# Replacements in a minibinder for ribosomal protein L30

The target was 50S ribosomal protein L30 from Candidatus Micrarchaeota.

Target sequence: MKIAVVRIRGIRNISPKIKKTLELLNIERVNNCIVLDDTPQNMGMVKVCKDYVAYGPVSENVLFELLRKRGEKGGRMLREVMENEEIKQAAQKIMHKEKVKDFVDPVFRLHPPRKGYKTIKKPAPEGDLGKREDMDSLLKRMM

Starting binder sequence: NVEAFRRFQRTEGGMGERERRRALRALVERLARAGGDAFEGFSRSDLWSAAVLLRAAQKEAKRRGDEELLRMIDELLEILKRLINQ

Backbone model:
Amino acid sequence: MKIAVVRIRGIRNISPKIKKTLELLNIERVNNCIVLDDTPQNMGMVKVCKDYVAYGPVSENVLFELLRKRGEKGGRMLREVMENEEIKQAAQKIMHKEKVKDFVDPVFRLHPPRKGYKTIKKPAPEGDLGKREDMDSLLKRMM
Amino acid sequence: NVEAFRRFQRTEGGMGERERRRALRALVERLARAGGDAFEGFSRSDLWSAAVLLRAAQKEAKRRGDEELLRMIDELLEILKRLINQ
């Protein structure tokens, strides 16, 4: 299963352990997004950062839109050089077991969400932090 | 060939446009000379990256009317399509 992780809180007052973990995940900036497999190692790292990120399952359709709208490889936007069908096939391959790193540079740089975050101080559903079942909705507002 | 490709990827951002074009043409010619072995040793990530690069180069070659470069790129893209879809 593929998990999207979005950095939503900044660096201020962050412990060294959490800061290092965010660096290892490549989500050093607010509104940066990564896509991971739900391995025990990855989920352990995400949980260390649970107070700084929103995370949850991503659908194939939303992954396709992420790749199309924000995906880069080798400094080039995929949408400018690859056809939509090729990008769609990449999303399908990623969802079936291929690695995200094989298709895109590791970080999607997203816009702040339209309508903003609810609050970055509380977990979902009251705020935006932590595990969410509605990651697709959040990601769509940030593309 | 994989080392030449990876070297180009690492260095193209620091090149002027004319220098980048010459280096890109040299890389395409090198790959084209290898034919079916052009992408020997490429990882799956390397193959996808090469497709991204060559599609960008294809658009550029079409816009400029560079038919010889375009023919070499088209041949390489067909090889890549088969390899990526394995």

All structures and binding outcomes described here were computed predictions, not measurements.

## Design 1: W48I

The replacement W48I was predicted to impair binding severely relative to the starting binder, which served as the reference. In binder helix 3, W48 had rested against target K73, L78, M82, A90 and F103 and hydrogen-bonded to the F103 backbone. With isoleucine, which is smaller and has no side-chain hydrogen-bond donor, the binder could not be placed reliably. This sequence apparently depended on the tryptophan, and the reference was retained.

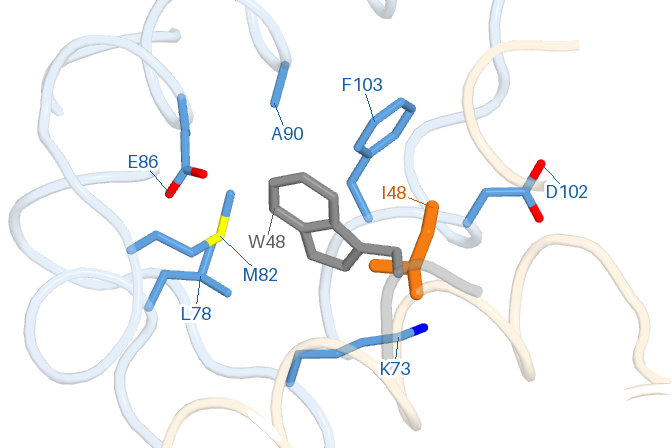
W48I is shown with the old side chain in gray, the new one in orange, and target residues including K73, M82 and F103 in blue. Dashes in these pictures mark polar contacts in a single prediction; the discussion ignores those that don't recur across predictions.

## Design 2: A51F

Predicted affinity increased with A51F, and this design became the reference. The helix 3 alanine had only grazed target M82, whereas phenylalanine lay against both M82 and E86, suggesting that the ring filled available space. Packing also shifted nearby: binder A56 and K59 gained contact with target V81, while binder V52 lost it and W48 parted from target L78.

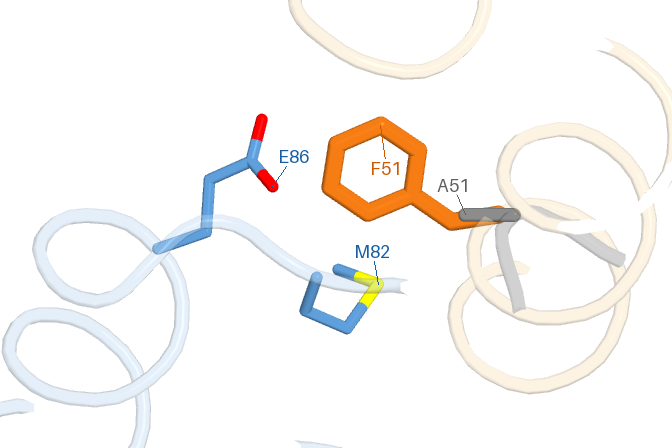
A51F is shown beside target M82 and E86.

## Design 3: V52F and A56S

Together, V52F and A56S were predicted to impair binding, and neither was kept. In helix 3, the larger F52 reached target V81 and F103 but left R76, while polar S56 only brushed target R76 and V81, where alanine had packed. Binder W48 lost its hydrogen bond and its contacts with target M82 and A90. The new ring may have crowded the tryptophan, although the serine could also have contributed.

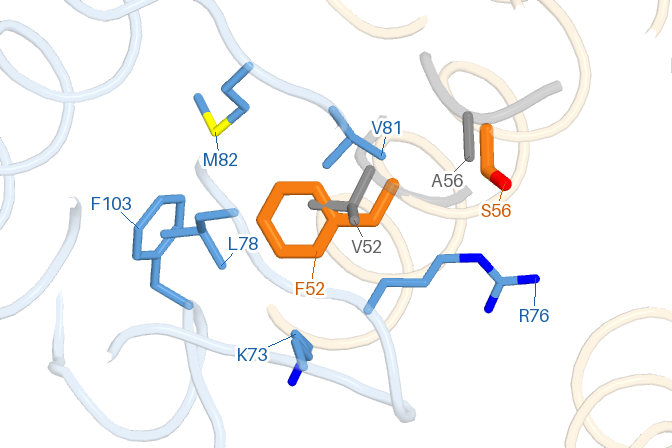
V52F and A56S appear with target K73, R76, L78, V81, M82 and F103.

## Design 4: Q9R, D37N and D74E

Predicted affinity decreased with Q9R, D37N and D74E, so the reference stood. In helix 1, Q9 had made no lasting contact. R9 hydrogen-bonded to the backbone of target G74 but brought its positive charge close to target R76, and repulsion may have outweighed the new bond. Binder positions 37, in a loop, and 74, in helix 4, stayed off the interface, though their effects were not separated.

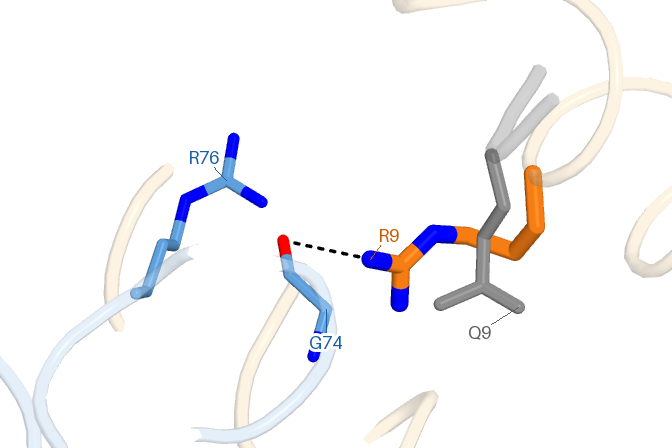
Q9R is shown near target G74 and R76.

## Design 5: W48E

W48E caused a large decrease in predicted affinity and was discarded. The tryptophan had contacted target K73, M82, A90 and F103, but glutamate left no dependable model of the complex. A short, charged side chain was probably a poor match for this largely nonpolar patch, where burial would strip water from its carboxylate.

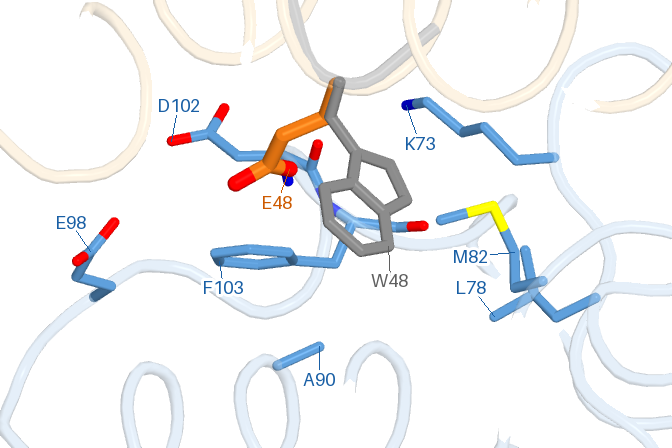
W48E is laid onto the reference pose, with target residues including K73, M82, A90 and F103.

## Design 6: E12W, S45H and L53Y

The combination of E12W, S45H and L53Y was predicted to impair binding greatly and was dropped. In the reference, E12 of helix 1 formed a salt bridge with target R76. On helix 3, S45 hydrogen-bonded to target K73 and sat against D102, while binder L53 skimmed target R76. The variant had no reliable bound arrangement. Lost charge pairing and added bulk were both plausible causes.

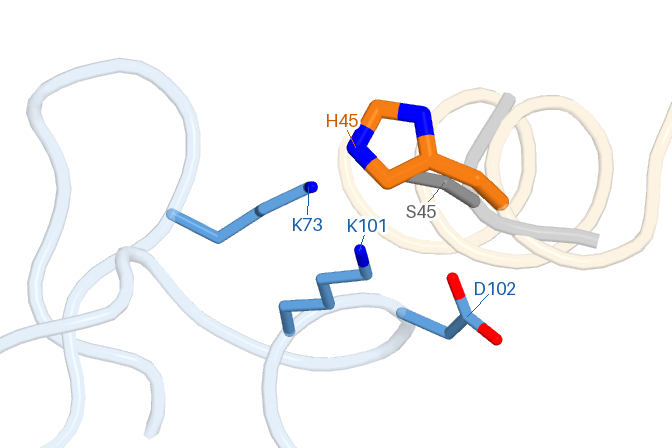
S45H appears beside target K73, K101 and D102.

## Design 7: E12T

With E12T alone, predicted affinity decreased sharply, and glutamate was retained. Short, neutral threonine lost the salt bridge to target R76 and made no persistent contact in its place. Binder S45 also parted from target D102, and binder W48 from target K73 and A90. New packing by binder R44 and V52 did not compensate, suggesting that the salt bridge helped position the wider interface.

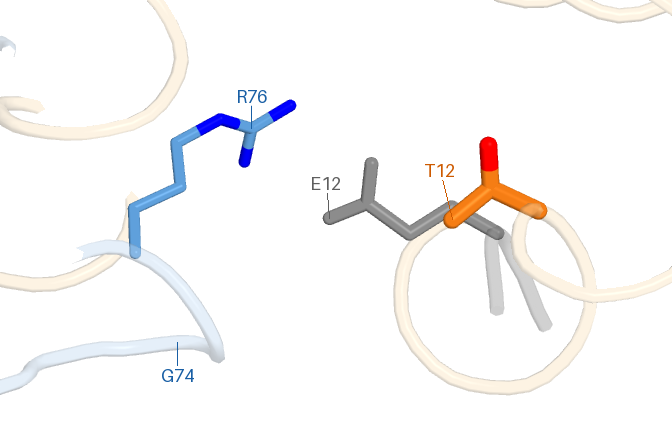
E12T is shown with target G74 and R76.

## Design 8: G16S, F51A and Q58R

G16S, F51A and Q58R were jointly predicted to impair binding and were not adopted. Neither loop position 16 nor helix 3 position 58 engaged the target, before or after. Restoring A51 removed the ring's packing against target M82 and E86, and binder N85 lost a hydrogen bond to target K93. The result was consistent with the benefit of F51 isolated in design 2.

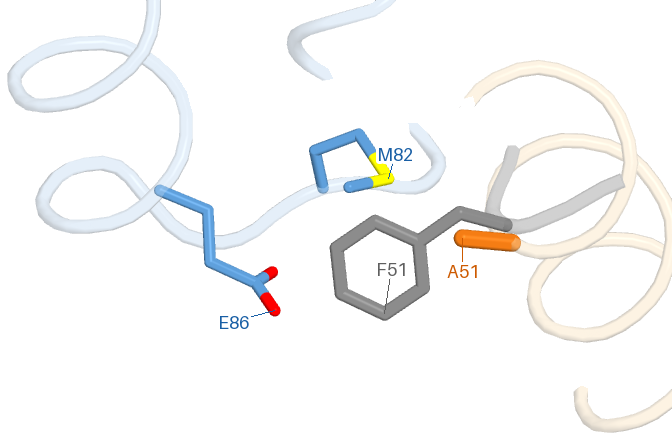
F51A is shown next to target M82 and E86.

## Design 9: G36D, D37N and F51L

A decrease in predicted affinity followed G36D, D37N and F51L, leaving the reference in place. The loop positions remained off the interface. L51 still met target M82 but no longer E86, and binder A56 lost its packing against target V81. Leucine may have covered this surface less fully than a flat ring, although the loop replacements could also have mattered.

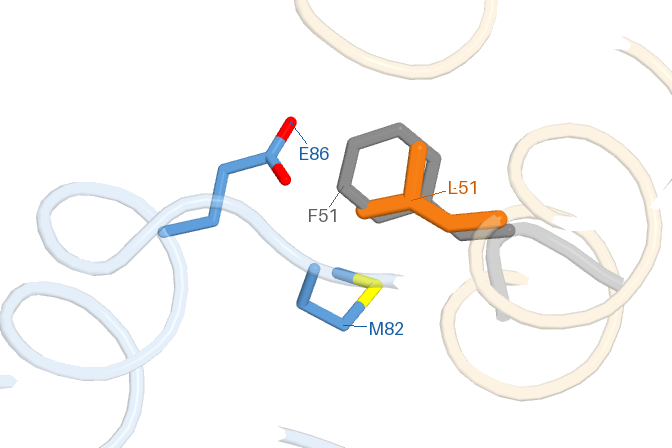
F51L appears with target M82 and E86.

## Design 10: E12F and F51S

Pairing E12F with F51S was predicted to impair binding severely, and both were discarded. Phenylalanine could not reproduce the salt bridge to target R76, and serine offered little surface to target M82 and E86. No trustworthy placement emerged, so these explanations were inferred from the old contacts and from designs 2 and 7.

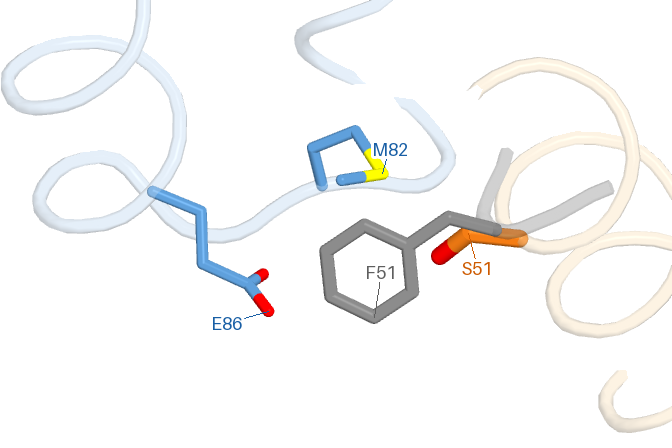
F51S is shown alongside target M82 and E86.

## Design 11: Q9M and W48I

Q9M and W48I together were predicted to improve binding, giving a new reference that also carried F51. M9 lightly touched target G74 and R76, without the charge that arginine had brought. I48 lay against target K73, D102 and F103, giving up the tryptophan's hydrogen bond and its contacts with M82 and A90.

Binder F51, V52 and R55 all lost their packing against target M82. Meanwhile, V52 met target V81, R55 hydrogen-bonded to that residue's backbone, and binder R44 settled against target D102. Helix 3 seemed to have found a different fit. Since W48I had been strongly unfavorable in design 1, its effect apparently depended on M9, F51 or both.

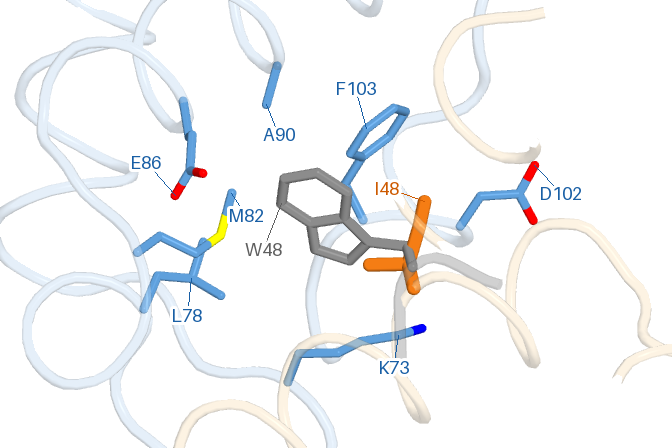
W48I appears among target residues including K73, M82, D102 and F103.

## Design 12: K59I

Predicted affinity was essentially unchanged by K59I, which was not kept. The helix 3 lysine had hydrogen-bonded to the backbone of target E80, whereas isoleucine made only glancing contact. That bond therefore seemed to contribute little.

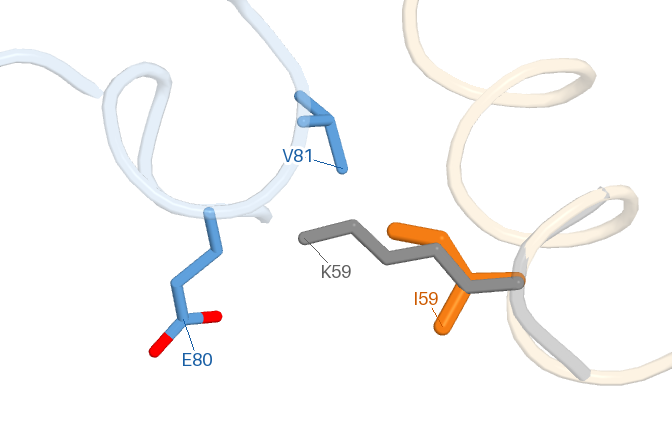
K59I is shown near target E80 and V81.

## Design 13: I48R

I48R was predicted to impair binding greatly, so isoleucine stayed. Arginine preserved contact with target D102 and F103, but lost K73 and placed a positive charge near target K93. Binder S45 also lost its packing against target D102, although binder M9 gained packing against target G74. Repulsion and the cost of partly burying a charge were likely explanations. Both charges had now fared poorly at position 48.

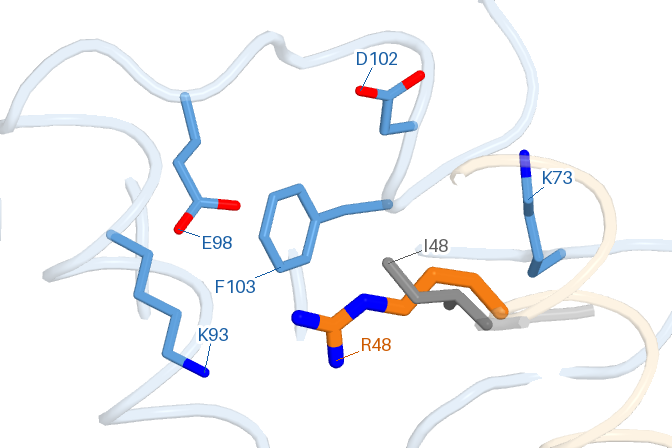
I48R is shown with target K73, K93, E98, D102 and F103.

## Design 14: D37R

D37R left predicted affinity about the same and was not carried forward. Neither residue at this loop position held any steady contact with the target, which probably explained why even a charge reversal was tolerated.

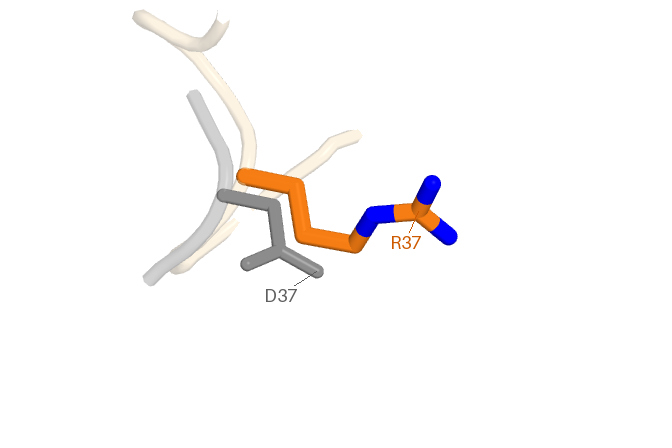
D37R is shown with no target residue close enough to draw.

## Design 15: E75A

No appreciable change in predicted affinity accompanied E75A, and the reference remained. This helix 4 position lay outside the interface with either glutamate or alanine.

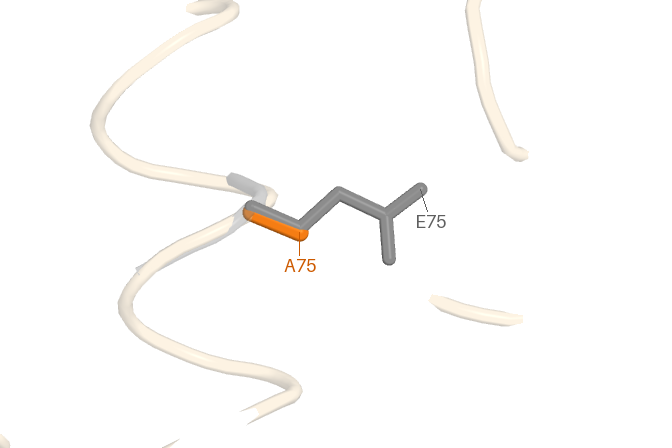
E75A appears without target residues, none being near enough to draw.

## Design 16: N1P, S49G and E75A

Predicted affinity increased with N1P, S49G and E75A, and all three entered the reference. Binder positions 1, at the amino terminus, and 75 did not engage the target, while position 49 in helix 3 grazed target K73 as either serine or glycine. The contacts did not explain the gain. Because E75A alone had been neutral, N1P, S49G or some combination of the replacements was presumably responsible.

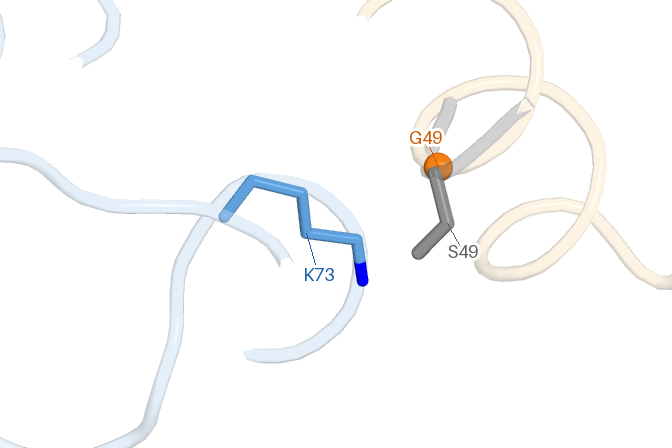
S49G is shown beside target K73.

## Design 17: S45G, L53E and I84L

With S45G, L53E and I84L, predicted affinity decreased steeply, and none was retained. G45 hydrogen-bonded to target K73 through its backbone but lacked serine's contact with target D102. E53 formed a salt bridge with target R76, while binder E12 lost its own, suggesting competition for the arginine. In helix 4, L84 brushed target K93 as isoleucine had, but binder N85 lost its hydrogen bond to that lysine. Any of these changes could have contributed.

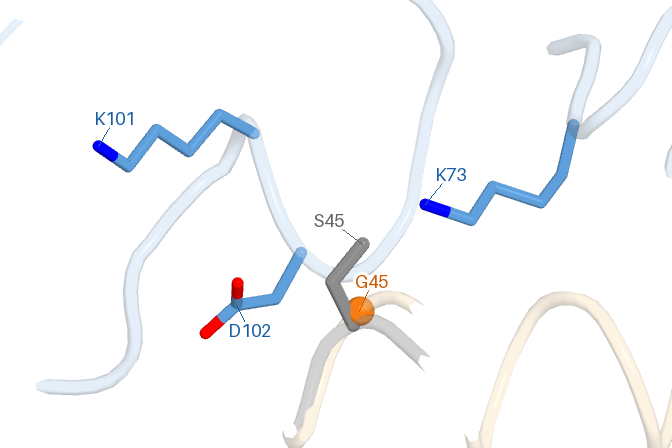
S45G appears with target K73, K101 and D102.

## Design 18: I48Y, V52E and L53D

I48Y, V52E and L53D were predicted to impair binding severely, and the reference was kept. I48 had rested on target D102 and F103, V52 on target K73, R76 and V81, and L53 lightly on target R76. The variant could not be positioned with confidence. Placing acids where helix 3 had been nonpolar may have disrupted packing despite the nearby positive charges, but the tyrosine's effect could not be separated.

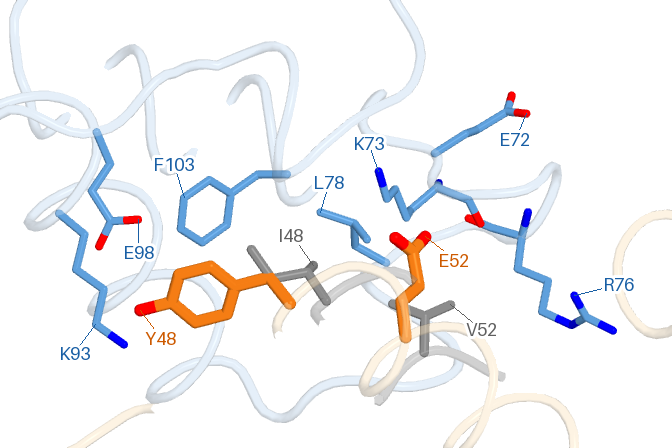
V52E and I48Y are laid onto the reference pose, with target residues including K73, R76, K93 and F103.

## The final design

Design 16 was the best overall, with a large increase in predicted affinity over the start and a confidently modelled interface. It carried N1P, Q9M, W48I, S49G, A51F and E75A.

Final binder sequence: PVEAFRRFMRTEGGMGERERRRALRALVERLARAGGDAFEGFSRSDLIGAFVLLRAAQKEAKRRGDEELLRMIDALLEILKRLINQ

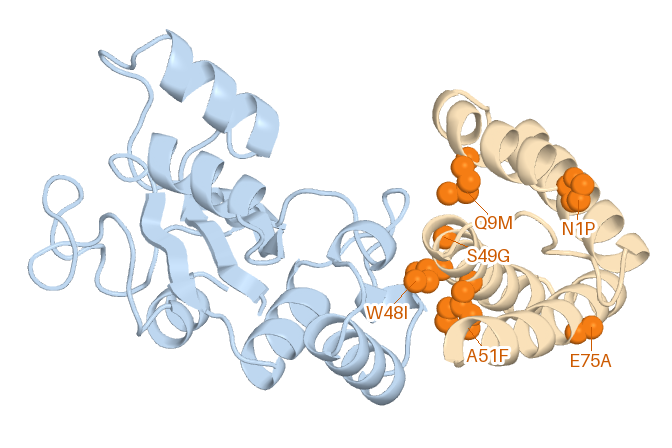
The final complex is shown with the target in pale blue, the binder in pale orange, and side chains that differ from the start as orange spheres.

## What the predictions favored

The predictions favored a nonpolar center on binder helix 3, with I48 against target D102 and F103 and a compact V52 against target K73, R76 and V81. Isoleucine was favored at 48 only in the company of M9 and F51. Phenylalanine was the preferred residue tried at 51, although its original packing did not persist in the final interface.

Polar contacts surrounded this center. The best supported was the salt bridge from binder E12 to target R76, beside which uncharged binder M9 met target G74. Binder R44 and R55 paired with target E98 and E86, and binder S45 and N85 hydrogen-bonded to target K73 and K93, respectively, though none of these positions was tested alone. Binder positions 37, 59 and 75 tolerated the single replacements tried.

The predictions disfavored a charge at binder position 48 and the loss of glutamate at 12. Less directly, combined replacements argued against arginine at 9, a bulky or acidic residue at 52, an acid at 53, and replacing serine at 45.